Side-chain swaps in a nanobody against replication initiator protein A

An asparagine in a loop of the target, replication initiator protein A from Faecalimonas umbilicata, offered its backbone for hydrogen bonding directly to the backbone of a nanobody. All structures and binding changes described here were predicted by computation, not observed in experiments.

Target sequence: MKGHGKEHSYKEEGIELPQELIFAEVFKILSGDAKLLYCCMRAVQQQKKCLDEDGMEYIEYPVQRIMKEFRCSERTAIRILEELDSKNGIGLIEKKRQGRGLPNRIYLKELKEVQKQLESRQ

Starting nanobody sequence: QVQLQESGGGLVQAGGSLRLSCAVSGSFSSPRLMGWYRQAPGKQREFVASILGAGGTYYRDSVKGRFTISRDNAKNTVYLQMNSLKPEDTAVYYCNALALLATDPSRTEAYWGQGTQVTVSS

The predicted pose of the binder on its target:
């Protein structure tokens, strides 16, 4: 393992994959890439705490990063994001524009909270 | 106030086809998750199919390959194309939608239609 500066290395910690995201029926509608993206976003949030004006945690996760990491087109990256979002998707993230050319803020929702909402439909 | 109205039910012979429609009206944010459930007499309501605003779909195993869920976001309408119908598909079919309240977008509410009868004769 190289620990010298900013070479392309990953931490040994891994990325957590919650069982309910895989096995709960309410999440079966999500593609594998959407589930993986959500887990990647959780890992980013754990490494860097960004707070908005109201003290709420958010991250920045540009579409270009998804394209590179998932080796997919822009259209595919946007579709994966839309599977997760609160407007067109399952509601595991909420996107907010910052304006003035700034990247969107992404607010992660708790998996158990979203699961509860989805299961109350039954 | 949000209302879901199903249509397209009826009596059909085994092997036949029906197309159910569910129109969403009233004061709401666009539904991010819509679906179909069914209930036969003396049985519990069961999931049939669901669709995200982003287009991802999920089906109960027993209908996969025979039923197709789709939506027209401009009309806020979801459809269930039912092909190769079997007597076991006989049930009241209910439309369901998950949408944010217009007056409190932090809350997600589930809405149900009144149901439409589908009867498949042998």
């Amino acid at each position: 393992m190289k620990g010298h500066g900013k070479e392309h290395s990953y931490k040994e910690e891994g990325i957590e994959l919650p069982q309910e995201l895989i096995f709960a029926e309410v999440f079966k509608i999500l593609s594998g890439d959407a589930k993986l993206l959500y887990c990647c976003m959780r890992a980013v949030q754990q490494q860097k705490k960004c707070l908005d004006e109201d003290g709420m945690e958010y991250i920045e996760y540009p579409v270009q990063r998804i394209m590179k990491e998932f080796r997919c087109s822009e259209r595919t990256a946007i579709r994966i994001l839309e599977e997760l979002d609160s407007k067109n998707g399952i509601g595991l993230i909420e996107k907010k524009r910052q304006g003035r050319g700034l990247p969107n803020r992404i607010y992660l929702k708790e998996l158990k909270e979203v699961q509860k909402q989805l299961e109350s439909r039954q | 106030q949000v209302q879901l109205q199903e249509s397209g039910g009826g009596l059909v012979q085994a092997g036949g086809s029906l197309r159910l429609s569910c129109a969403v009206s009233g004061s709401f944010s666009s539904p991010r998750l819509m679906g179909w459930y069914r209930q036969a007499p003396g049985k519990q309501r069961e999931f049939v199919a669901s669709i995200l605003g982003a287009g991802g779909t999920y089906y109960r195993d027993s209908v996969k390959g025979r039923f197709t869920i789709s939506r027209d976001n401009a009309k806020n309408t979801v459809y269930l194309q039912m092909n190769s119908l079997k007597p076991e598909d006989t049930a009241v079919y209910y439309c369901n939608a998950l949408a944010l309240l217009a007056t409190d977008p932090s809350r997600t509410e589930a809405y149900w239609g009144q149901g439409t009868q589908v009867t498949v004769s042998s």

Numbering is sequential along each chain and follows no antibody scheme. The asparagine, target N88, paired with binder G53 and A54 in CDR2, the second of the nanobody's three binding loops. Nearby, binder R32 in CDR1 hydrogen-bonded to the backbone of target G89 and I90, while binder L52 and Y58 lay against target I29. On a target helix, R121 met binder L33 and the CDR3 residues N96, L98 and A110. Each design was built on the running best, initially this starting sequence.

Incorporating P31V+Y58D was predicted to reduce affinity sharply. In the binder, P31 in CDR1 had made no lasting contact, whereas Y58 in CDR2 had hydrogen-bonded to target E25 and rested against K28 and I29. The design could not be placed reliably on the target, and the effects of losing a rigid proline and an aromatic ring could not be separated.

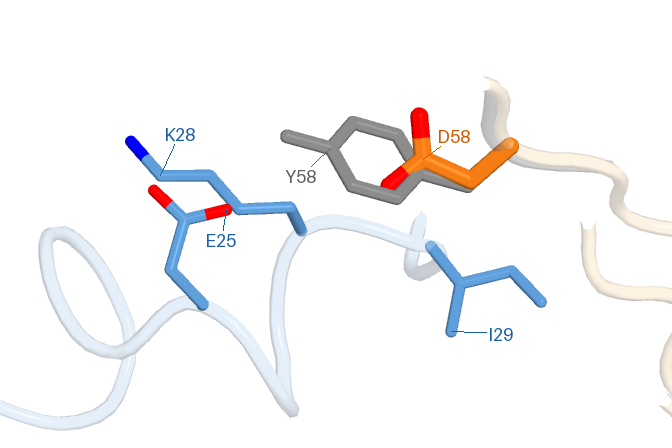
Y58D laid onto the earlier design's pose, with the old side chain in gray, the new one in orange and target E25, K28 and I29 in blue. The close-ups each come from a single predicted structure, whose polar contacts are dashed; the description keeps to bonds found in a majority of the models.

In the presence of G53S, modelled binding appeared greatly diminished, with no dependable binding position. Binder G53 had bonded backbone to backbone with target N88. Glycine allows close approach and unusual backbone angles, so even a small side chain may have disturbed that pairing.

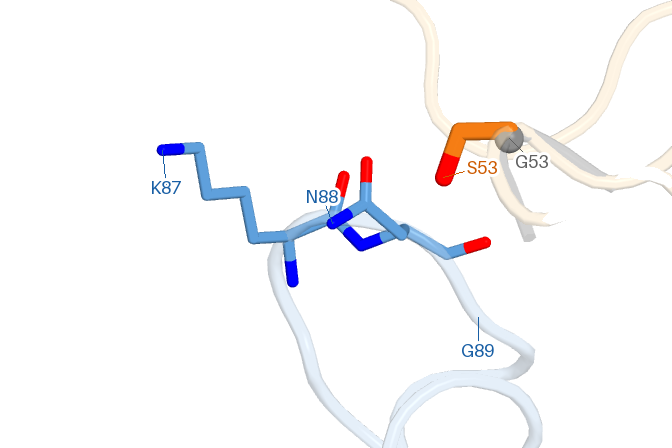
G53S laid onto the earlier design's pose, with target K87, N88 and G89.

The L100V design was expected to bind far less tightly than the running best. Binder L100 in CDR3 had only grazed target S86, yet the shorter valine left the complex poorly defined. The contacts did not explain so large a loss.

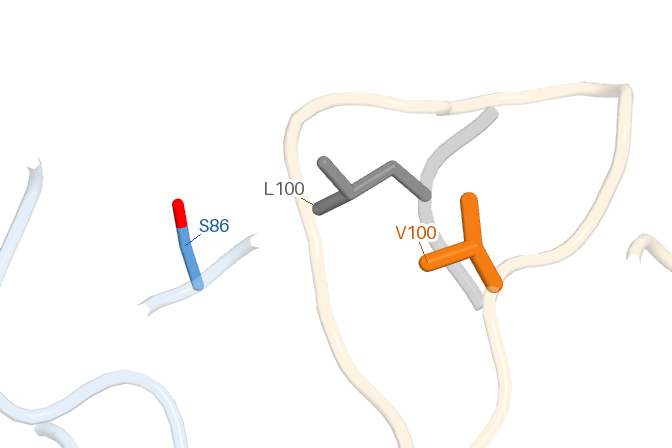
L100V with target S86.

In the R32H+G35Y design, predicted recognition of the target was far poorer, and no clear arrangement emerged. Both swaps lay in CDR1. Histidine may have fallen short of the target G89 and I90 backbone that arginine had reached, and tyrosine added bulk where glycine had just brushed target R121. Either could have been responsible.

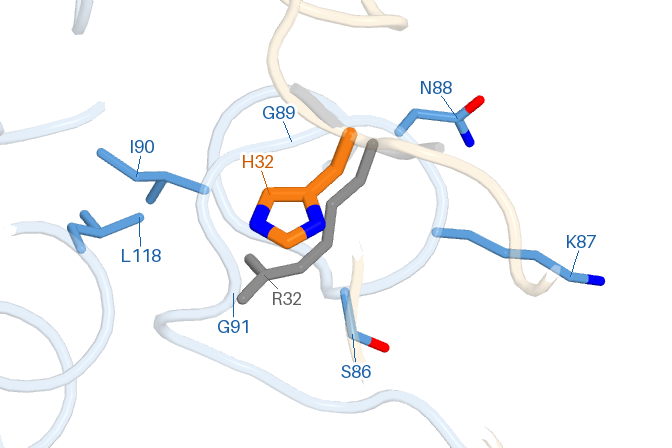
R32H with the target loop from S86 to G91 and target L118.

Incorporating G35Q+Y58E lowered computed affinity steeply and left the nanobody's placement uncertain. Glutamine put a side chain near target R121, while glutamate replaced the ring beside target I29 with a negative charge near target E25. Crowding and repulsion were both plausible, but neither swap was isolated.

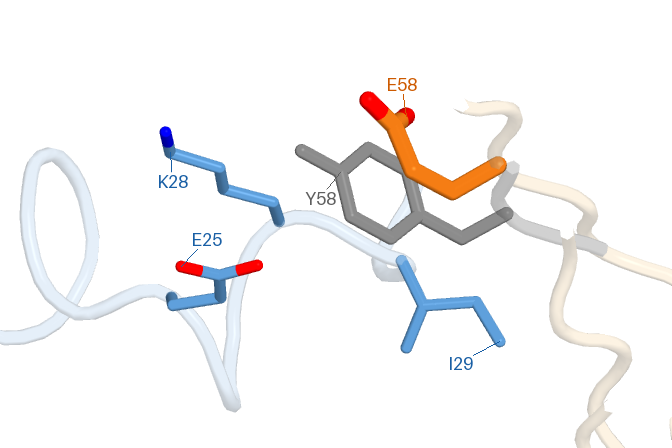
Y58E with target E25, K28 and I29.

With G53F, binding appeared much weaker in the model, which found no convincing fit. A phenyl ring presumably could not be accommodated where the binder backbone had met target N88, in keeping with the result for the smaller serine.

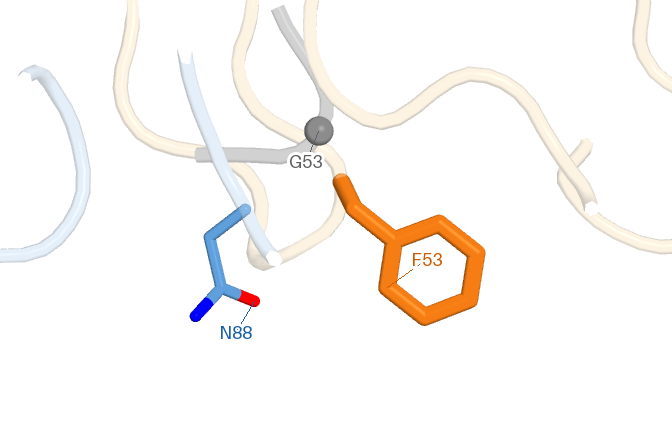
G53F with target N88.

The I51K+L52S design was predicted to hold the target far less tightly, in no settled orientation. In CDR2, I51 had made only glancing contact with target I29, but L52 had nestled among target I29, E83, G89 and I90. Serine removed most of that nonpolar surface, and lysine introduced a charge that may have unsettled the loop.

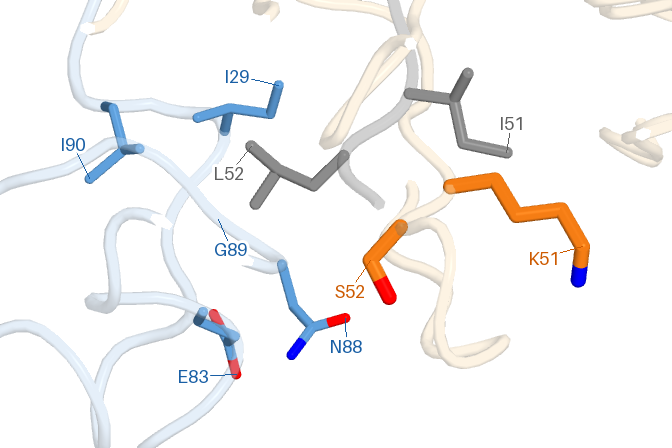
L52S and I51K with target I29, E83, N88, G89 and I90.

In the L52M design, computed recognition was far poorer than in the running best. Methionine is hydrophobic and close to leucine in size, yet no trustworthy complex resulted. The patch around target I29 and I90 may have needed leucine's branched shape as well as its nonpolar character.

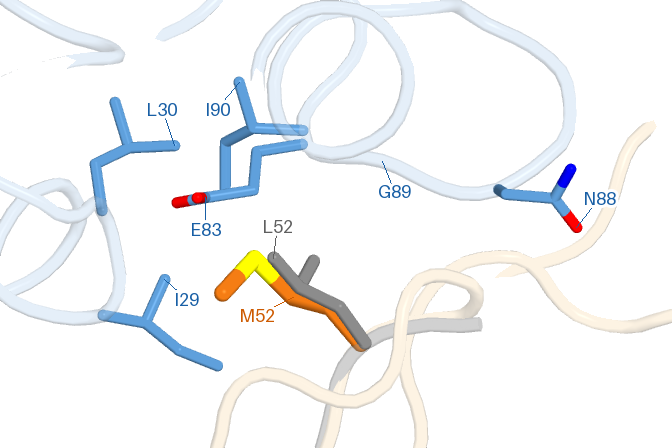
L52M laid onto the earlier design's pose, with target I29, L30, E83, N88, G89 and I90.

Incorporating R32Q was expected to cut affinity heavily, and the binding geometry became unclear. Glutamine can donate hydrogen bonds but is shorter than arginine and uncharged. This single swap suggested that reach, positive charge or both mattered for engaging the backbone of target G89 and I90.

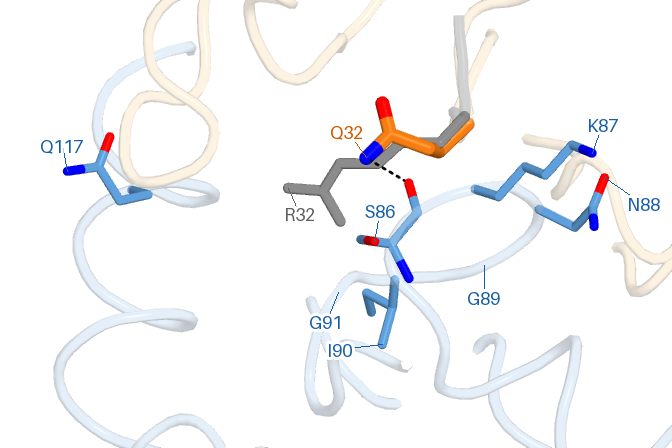
R32Q with the target loop from S86 to G91 and target Q117.

In the presence of G53H, predicted binding fell far below the running best, with no reliable placement against target N88. Serine, phenylalanine and histidine had now fared alike despite their different chemistry, which pointed to a need for glycine itself.

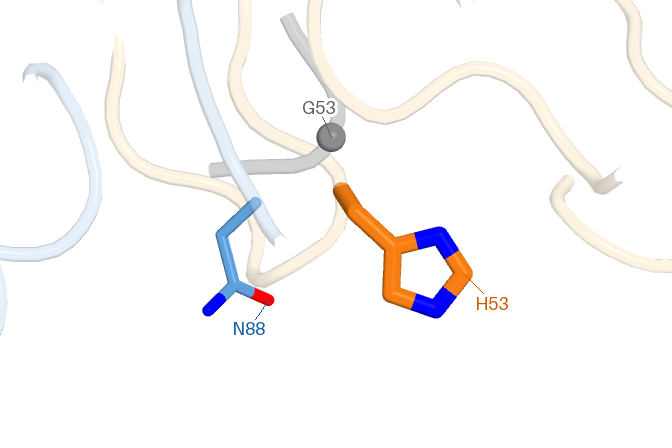
G53H with target N88.

The L33I+T108R design was computed to bind much less tightly, and its contacts could not be established. Isoleucine moved the branch point of a CDR1 side chain that had leaned on target R121. Arginine added length and charge in CDR3, where threonine had skimmed target Q117. The loss could have come from either.

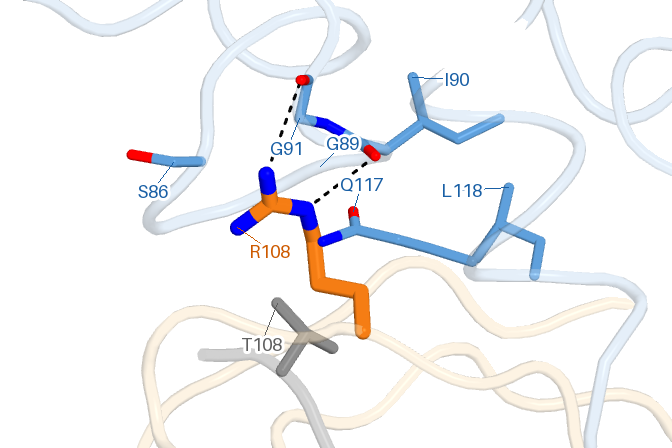
T108R with target S86, G89, I90, G91, Q117 and L118.

In the G56N design, predicted recognition of the target was improved over the running best. This CDR2 glycine had scarcely reached target I29. Asparagine hydrogen-bonded to the I29 backbone and to target E83 and fitted against both residues, so its amide seemed to supply partners for polar groups at the edge of the hydrophobic patch. Elsewhere, binder W112 gained contact with target R121. G56N was carried forward as the running best.

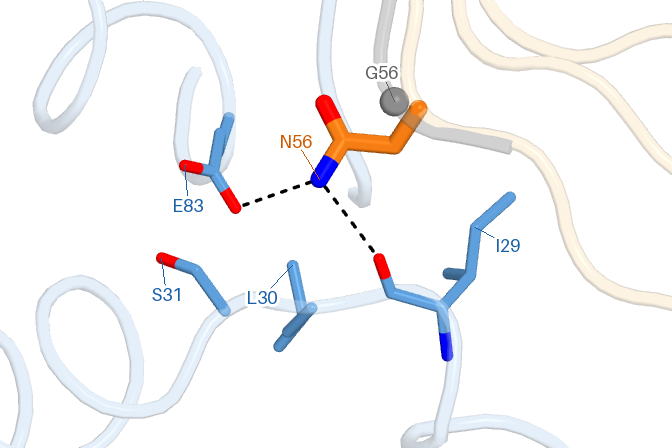
G56N with target I29, L30, S31 and E83.

Adding N96L+L100S reduced modelled affinity severely and left no well-defined complex. Leucine's side chain could not make the hydrogen bond that binder N96 had formed with target R121. However, serine also replaced binder L100 near target S86, already a sensitive position, so the lost bond could not take all the blame.

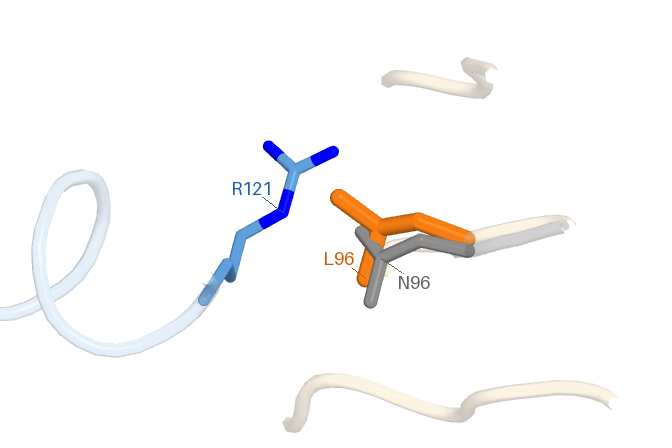
N96L laid onto the earlier design's pose, with target R121.

With Y58D as the only new swap, predicted binding appeared essentially unaffected. Aspartate gave up the hydrogen bond to target E25, stayed against target K28 and I29, and formed a salt bridge with K28, apparently an even trade. The earlier loss with P31V+Y58D may therefore have come from P31V, although that design also lacked G56N. The running best kept Y58.

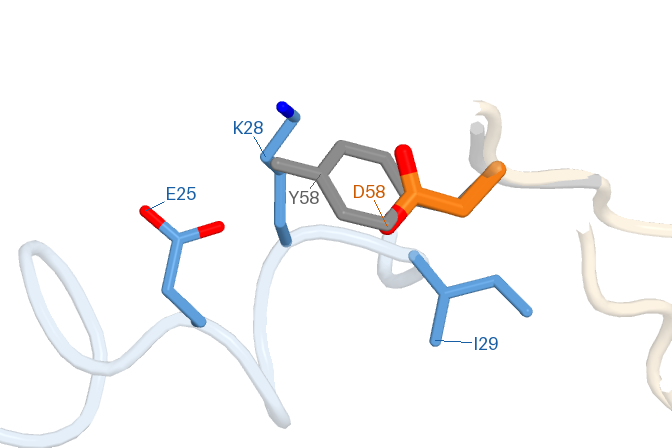
Y58D with target E25, K28 and I29.

The T57G+T108N design was expected to bind far more weakly than the running best and could not be positioned with any certainty. The binder threonines, in CDR2 and CDR3, had only lightly touched target I29 and Q117 respectively, so contacts offered little explanation. Glycine may have loosened the loop beside binder N56.

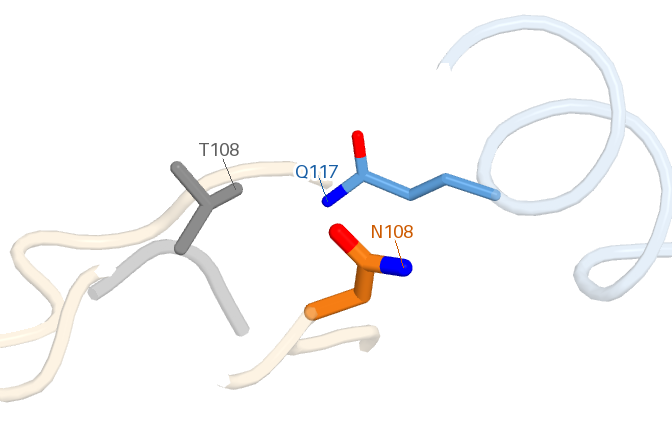
T108N laid onto the earlier design's pose, with target Q117.

In the R32T+N96H design, modelled recognition was far poorer. Threonine lay against target S86 and K87 and kept a hydrogen bond to the G89 backbone, but lost those that arginine made to target I90 and Q117 in the running best. Histidine gave up the bond to target R121 and merely brushed L118, and binder W112 also left R121. New contacts of binder L98 with target L118 and binder L100 with target S86 apparently did not compensate.

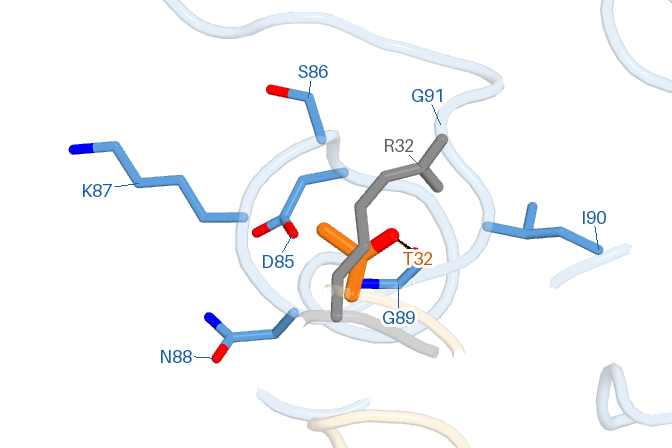
R32T with the target stretch from D85 to G91.

Incorporating R32H+L52V brought a large drop in predicted affinity, with no credible binding arrangement. Both swaps shortened binder side chains that had converged on target G89 and I90, and valine may also have fallen short of target I29. Each position had already been sensitive to a single swap, so both could have contributed.

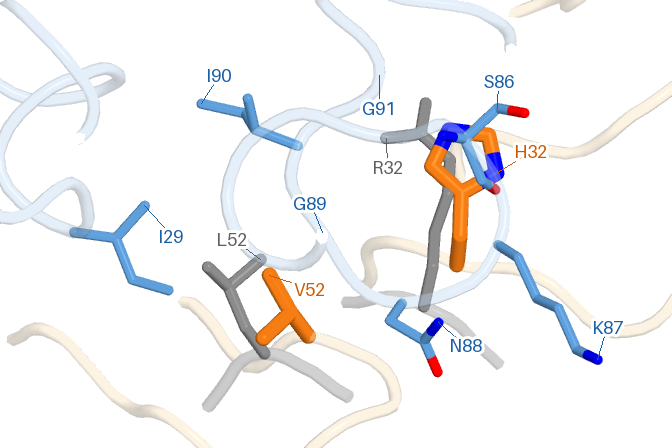
R32H and L52V with target I29 and the target loop from S86 to G91.

In the presence of S30W+T108Q, computed binding appeared enhanced. In CDR1, tryptophan only grazed target K87, as serine had. In CDR3, glutamine turned a marginal touch on target Q117 into close contact and a hydrogen bond, plausibly because its amide had the reach to meet another amide. The contacts pointed to T108Q, but neither swap was tried alone. Both were carried forward.

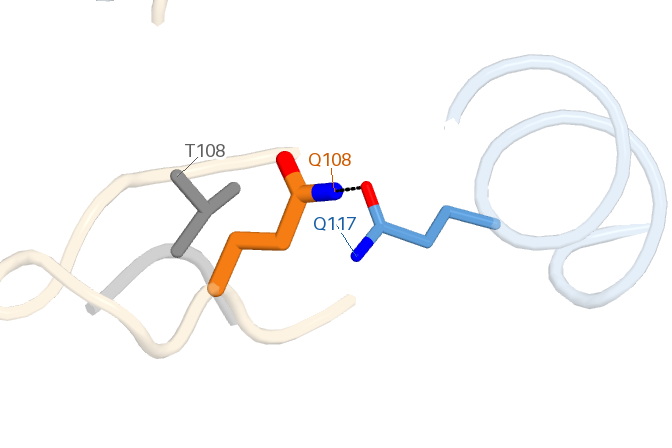
T108Q with target Q117.

The best design overall was S30W+G56N+T108Q. It was predicted to bind far better than the starting nanobody, and its interface was modelled with confidence.

Final nanobody sequence: QVQLQESGGGLVQAGGSLRLSCAVSGSFSWPRLMGWYRQAPGKQREFVASILGAGNTYYRDSVKGRFTISRDNAKNTVYLQMNSLKPEDTAVYYCNALALLATDPSRQEAYWGQGTQVTVSS

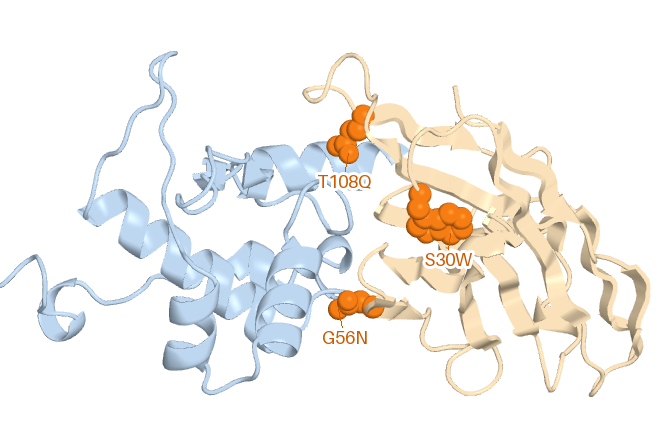
The whole final complex, with the target in pale blue, the binder in pale orange and the side chains that differ from the start as orange spheres.

The predictions favored a binder that held the target's N88 to I90 loop largely by its backbone. That called for a long, positively charged arginine at binder position 32, a branched leucine at 52 against target I29 and I90, and glycine at 53, which together with A54 paired with target N88. Binder L33, N96 and L98 supplied nonpolar contact and a hydrogen bond around target R121, although none was tested alone.

Around that core, the predictions favored neutral amides within reach of polar partners: asparagine at binder position 56 for target E83 and the I29 backbone and, alongside W30, glutamine at 108 for target Q117. Binder position 58 accepted tyrosine or aspartate beside target K28 when N56 was present. The changes to avoid were adding a side chain at 53, shortening R32, and replacing L52 or L100, even with a similar hydrophobic residue.